# Mutating a minibinder against a Nocardioides protein

The target is an IrrE N-terminal-like domain-containing protein from Nocardioides.

Target sequence: MREPVRSNHHPWRRFGQLTDWSLRWAELPEGVMGVTCHRSRTVTLAVGMSQAERRCTIAHETEHILRGPVDRAAAAREERIIDRTVAGLLLPRGGEVVDALVSARGHLETAADGLWVDDYLLQVRLATLNASDQLDAARRLAGVLI

Starting binder: MNEEVRKFRNLLDYISASLGKDKRFEVVFLFFSYAANAIAPEVTDPEDKKEILEIRREARKILKKLKEQ

Structure prediction before any mutation:
């Protein structure tokens, strides 16, 4: 197994360097994986997540910390920006992401497991690949699935 | 027409004719749509841009049909 595209990004170490922030675990509303509370300086992660999901979620919540609070009206846009930022941090080299997907014969869950990210973050990254990588993916997936 | 645009068209035509009804290839047509999206802003020739957008439309149509299976 290749390490996750040789990213130098280490989400748990990066969060750990924020010594004025606390981490806790709780049951969260359905569909909510993590919450950043700026007032209490606390990140809450949902119990029951996989290791890859926890890794992606702590990276995401750390971006909330570093970017600061935003108005409710800007929240949806902020989430999209953070999603794309985290995808780029955890999966910095598009060619290696394509390689993983081709090796997995297009099975997103298998590719995401091998890249140590959740399925959602992999899909975010795949949609942001440059034209060369997108066309390479199409050609190579067609080749292995025929 | 630009040679790269022609290659892109030929690849879509080949794959869609062979595999456009096979759900296993849904992900291939997803990437054709993504590739067309990434290429279109960089193309300045109006006929080439029209062709890229048509490729995207065809890939999305196939993708929609495969998702309905």

All structures and binding outcomes here come from computation, not measurement.

## Phenylalanine in place of Tyr34, leucine in place of Ala35

What do these neighboring mutations on the binder's second helix do? They are expected to reduce affinity. Tyr34 lies against target Leu126, Ala127 and Gln134, and Ala35 against Gln134 and Leu135. The mutant cannot be placed reliably, and either change could be responsible.

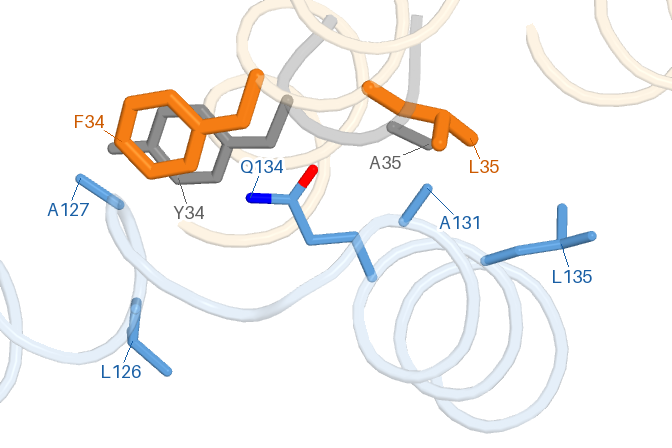
Phe34 and Leu35 near target Leu126, Gln134 and Leu135, with old side chains gray, new ones orange and target residues blue. Throughout, dashed lines are the polar contacts of just the one model drawn; the text goes by what most predictions agree on, which may be fewer bonds.

## Isoleucine in place of Ala35

How does changing this position alone fare? The calculation disfavors it. The binder's placement is again uncertain, but alanine's snug position against target Gln134 and Leu135 may leave little room for branching.

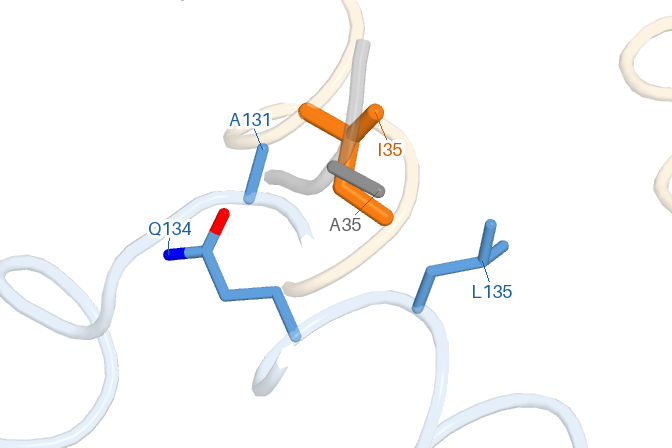
Isoleucine in place of Ala35, near target Ala131, Gln134 and Leu135.

## Serine in place of Ala35, proline in place of Ala38

What follows from replacing both alanines? Predicted binding diminishes sharply, and no dependable arrangement emerges. Serine adds a hydroxyl beside target Leu135, while proline may distort the helix where Ala38 meets target Ala131.

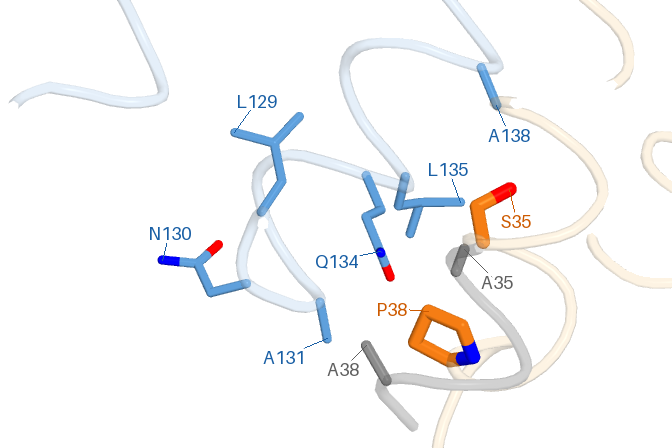
Ser35 and Pro38 near target Ala131, Gln134 and Leu135.

## Leucine in place of Phe31

What does a smaller hydrophobic residue do midway along the second helix? It is expected to enhance affinity greatly and is carried forward. Leucine keeps the ring's contacts with target Leu126, Gln134 and Ala137, giving up Leu101, Ala138 and Leu141. Binder Arg24 now hydrogen-bonds to the backbone of target Arg105, though some packing elsewhere is lost. Less bulk may let the helix settle differently.

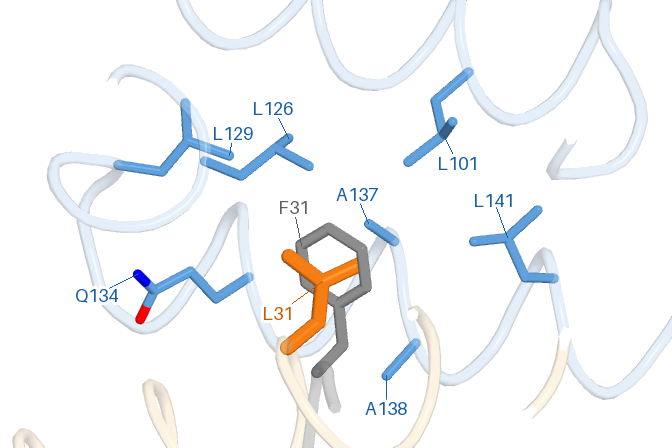
Leucine in place of Phe31, among target Leu101, Leu126, Gln134, Ala137 and Leu141.

## Glutamate in place of Lys7, glutamine in place of Leu30

How does one mutation in each of the first two helices fare? The modelled interface improves greatly, and both stay in the best design so far. Lys7 only grazes target Arg139, and neither Leu30 nor the new residues touch the target consistently. Elsewhere, binder Val27 gains target Leu108, Leu31 gains Ala138, and Phe32 gains Leu135. Removing a positive charge near Arg139 may help, but direct contacts do not explain the gain.

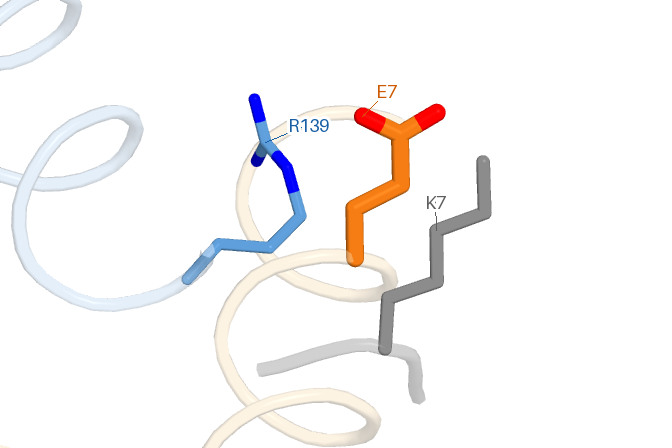
Glutamate in place of Lys7, near target Arg139.

## Phenylalanine in place of Asp22, methionine in place of Val28

What happens with larger residues in the loop and second helix? They are expected to hurt badly. Asp22 only brushes target Leu145, while Val28 nestles against Ala138 and Leu141. Methionine might crowd that spot, but the complex is too uncertain to tell.

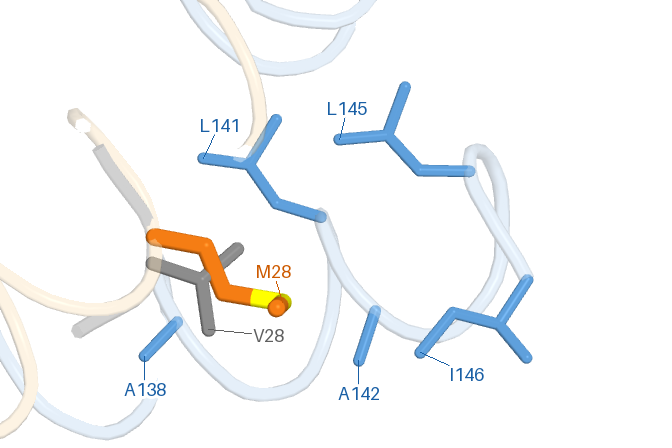
Methionine in place of Val28, near target Ala138, Leu141 and Ala142.

## Arginine in place of Ala35

How does a long, charged residue fare here? The calculation strongly disfavors it. Ala35 now touches target Ala131 and Leu135, and its backbone hydrogen-bonds to Gln134. Arginine yields no reliable placement, plausibly because it overfills this close approach.

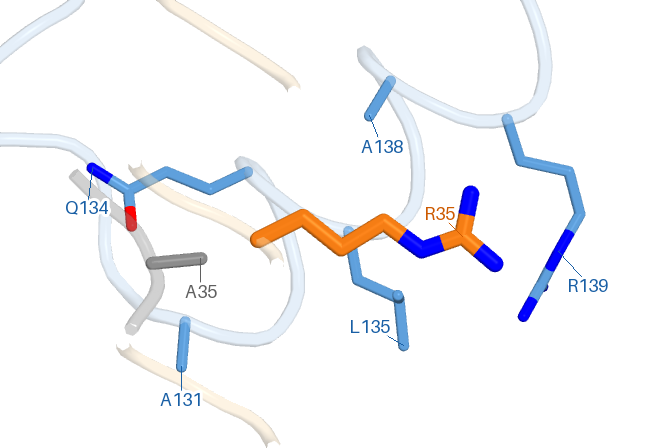
Arginine in place of Ala35, near target Ala131, Gln134 and Leu135.

## Lysine in place of Arg24, leucine in place of Phe32

What do these conservative mutations do? Predicted binding is essentially unchanged, so neither is adopted. Arg24 hydrogen-bonds to target His107 and the Arg105 backbone, whereas lysine bonds to the Leu145 backbone. Leu32 keeps target Ala138 but loses Leu135. A new salt bridge from binder Glu7 to target Arg139 may offset the losses.

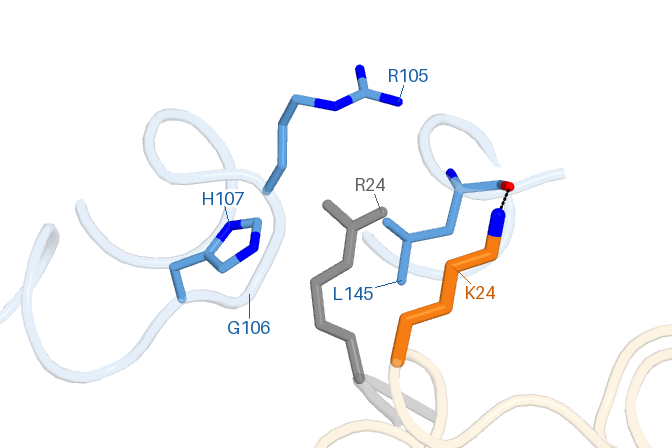
Lysine in place of Arg24, near target Arg105, Gly106, His107 and Leu145.

## Phenylalanine in place of Val27

What does an aromatic ring do early in the second helix? The modelled interface deteriorates severely. Valine touches target Leu108 and Leu141, while the ring keeps Leu108 and trades Leu141 for Gln123 and Leu126. Binder Arg24 loses its hydrogen bonds, suggesting that the bulk displaces this end of the helix.

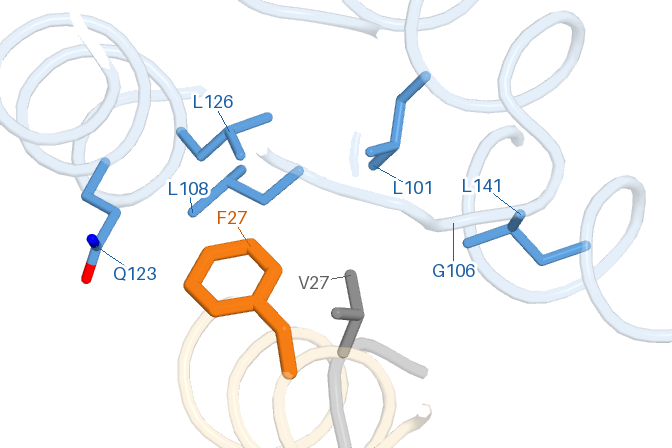
Phenylalanine in place of Val27, among target Leu108, Gln123, Leu126 and Leu141.

## Isoleucine in place of Val27

What about adding just one carbon? Expected affinity hardly moves, and valine stays. Isoleucine holds target Leu108 but not Leu141, so modest aliphatic growth seems tolerated without benefit.

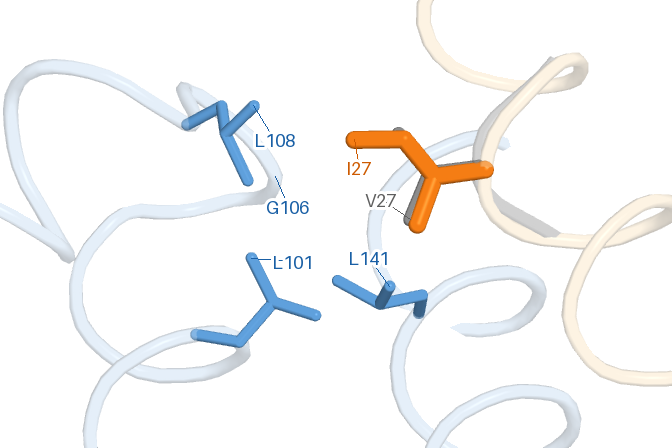
Isoleucine in place of Val27, near target Leu108 and Leu141.

## Alanine in place of Asp22, phenylalanine in place of Ala35

How does shrinking one residue while enlarging another turn out? It is predicted to diminish binding. Ala22 loses aspartate's faint touch on target Leu145. Phe35 lies against target Ala131, Gln134 and Leu135, but the backbone hydrogen bond to Gln134 disappears, as does binder Arg24's bond to target Arg105. Crowding at position 35 is plausible, though not isolated.

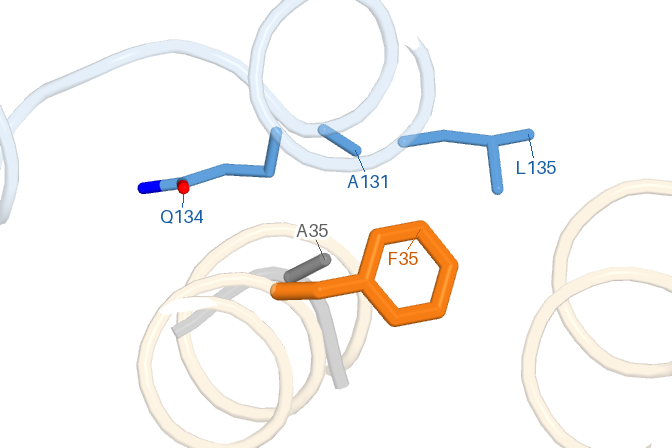
Phenylalanine in place of Ala35, near target Ala131, Gln134 and Leu135.

## Glutamate in place of Leu11, isoleucine in place of Ala35

What comes of pairing an acid with a branched residue? A large drop in affinity is expected. Leu11 rests on target Arg139, and glutamate adds a salt bridge there. Ile35, however, loses target Ala131 and the backbone bond to Gln134, while binder Phe8 leaves target Leu135. The salt bridge does not rescue the pair.

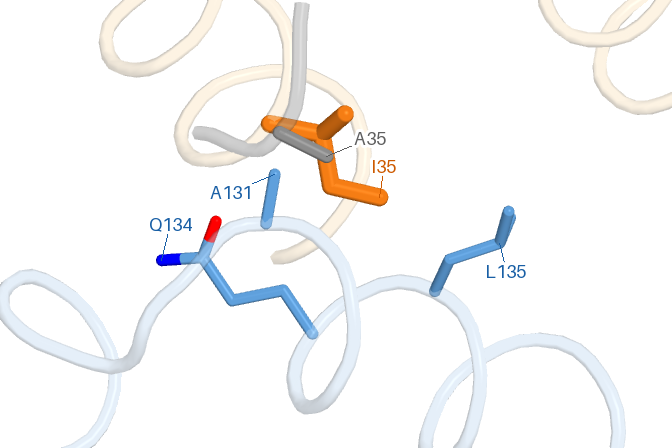
Isoleucine in place of Ala35, beside target Ala131, Gln134 and Leu135.

## Phenylalanine in place of Leu31

What happens when the original ring returns? The calculation disfavors it heavily. It regains target Leu101 and Leu141, but binder Val28 loses target Ala138, Phe32 loses Leu135, and Ala35 loses Ala131. The ring apparently gains contacts at its neighbors' expense.

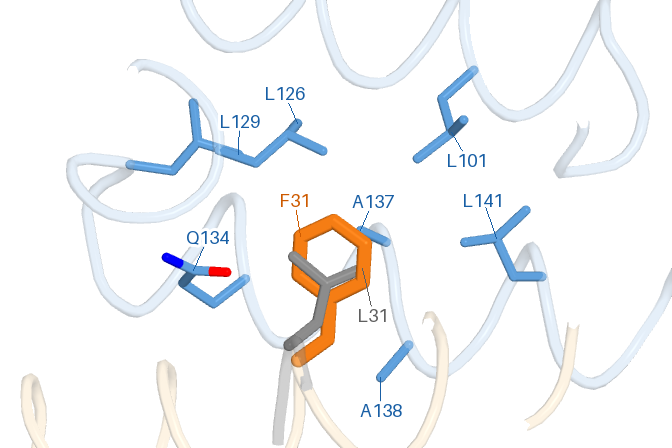
Phenylalanine in place of Leu31, among target Leu101, Leu126, Ala138 and Leu141.

## Isoleucine in place of Ser18, leucine in place of Phe25

How do aliphatic residues fare on either side of the loop? They are expected to hurt considerably. Ile18 keeps serine's contact with target Ile146. Phe25 covers target Leu145 and Ile146, but leucine scarcely reaches Leu145. That lost hydrophobic cover is the likelier cause.

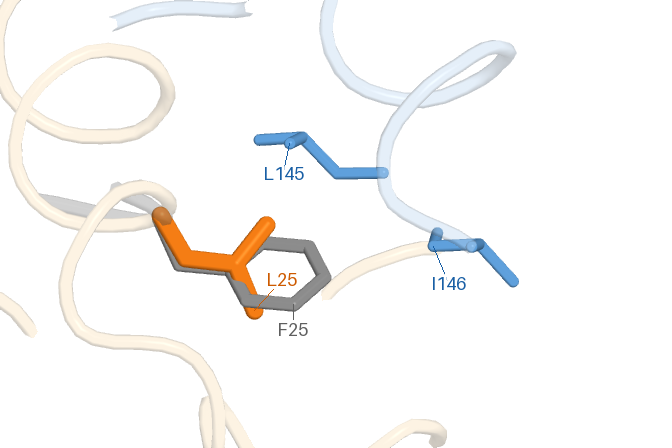
Leucine in place of Phe25, near target Leu145 and Ile146.

## Aspartate in place of Ser18

What does a negative charge do late in the first helix? The modelled interface deteriorates. Serine's contact with target Ile146 is lost, perhaps because a carboxylate prefers water to a hydrophobic neighbor.

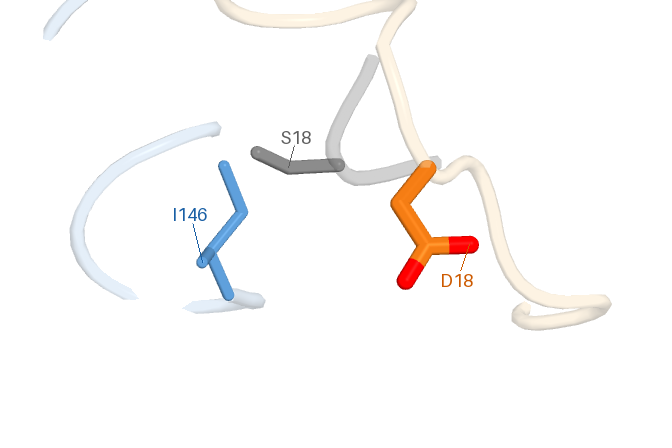
Aspartate in place of Ser18, near target Ile146.

## Alanine in place of Val28

What does trimming this side chain do? The calculation shows no clear preference, and valine remains. Alanine keeps target Leu141 but loses Ala138, so valine's extra bulk appears dispensable.

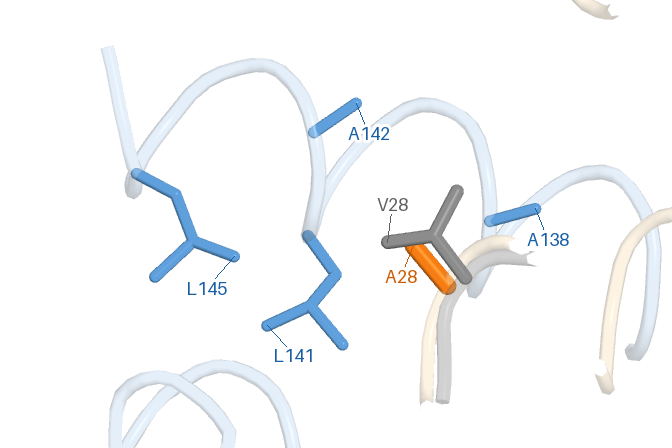
Alanine in place of Val28, near target Ala138 and Leu141.

## Lysine in place of Arg24

How does this mutation fare alone? It is predicted to diminish binding steeply. Lysine makes no lasting target contact, forfeiting arginine's hydrogen bonds to target Arg105 and His107. Arginine's broad guanidinium group may bridge that loop better, although the contacts do not settle why lysine is tolerated alongside Leu32.

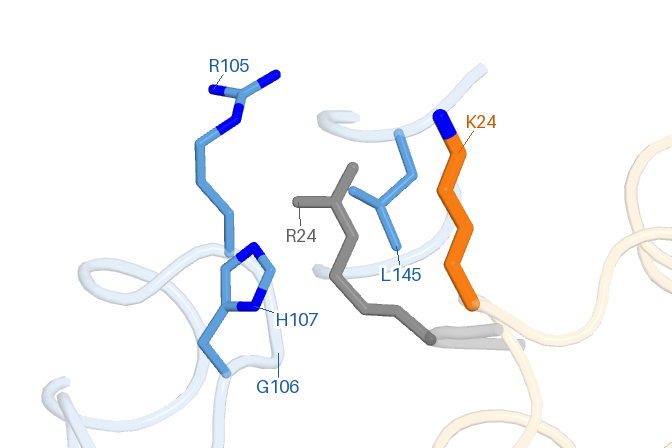
Lysine in place of Arg24, beside target Arg105, Gly106 and His107.

## Isoleucine in place of Ser18, leucine in place of Phe32

What do these two mutations do together? Predicted affinity stays about level, and neither is kept. Ile18 leaves target Ile146, Leu32 keeps Ala138 but loses Leu135, and binder Arg24 loses its hydrogen bonds. The contacts do not explain why these losses cost so little.

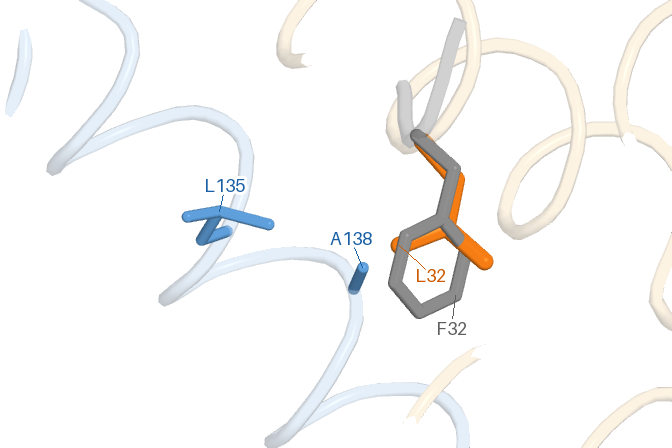
Leucine in place of Phe32, near target Leu135 and Ala138.

## What this target wants from a binder

The best design overall carries Glu7, Gln30 and Leu31, and the calculation strongly favors it over the start.

Final binder: MNEEVREFRNLLDYISASLGKDKRFEVVFQLFSYAANAIAPEVTDPEDKKEILEIRREARKILKKLKEQ

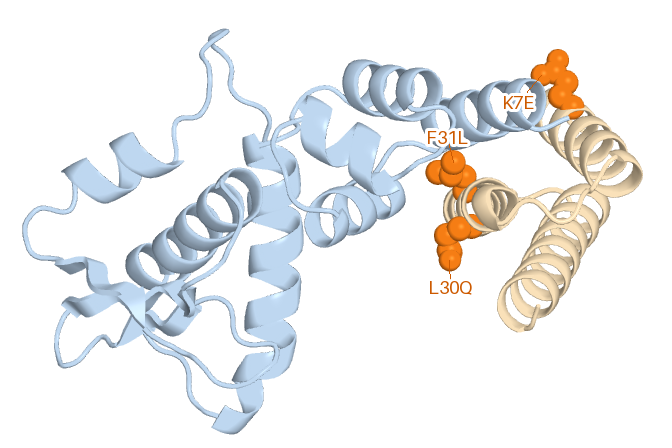
The final complex, with the target pale blue, the binder pale orange and side chains that differ from the start as orange spheres.

The predictions favor a mostly hydrophobic face with carefully sized side chains. On the binder's second helix, they favor leucine over phenylalanine at 31, against target Leu126, Gln134, Ala137 and Ala138, and alanine at 35, close to target Ala131, Gln134 and Leu135. Position 27 takes valine or isoleucine, and 28 valine or alanine. Phe25, covering target Leu145 and Ile146, looks worth keeping, though it is never changed alone. Binder Phe32, Tyr34 and Ile39 extend this face, while Phe8, Leu11 and Ile15 on the first helix meet target Leu135, Arg139 and Ala142.

Among polar residues, the predictions favor Glu7 and Gln30 as a pair, and arginine at 24 facing the target's Arg105 to His107 loop, although designs with Leu32 hold level without its hydrogen bonds there. They argue against rings at binder positions 27 and 31, bulk at 35, aspartate at 18 and, less certainly, proline at 38. A side chain that touches more of the target does not necessarily improve predicted binding.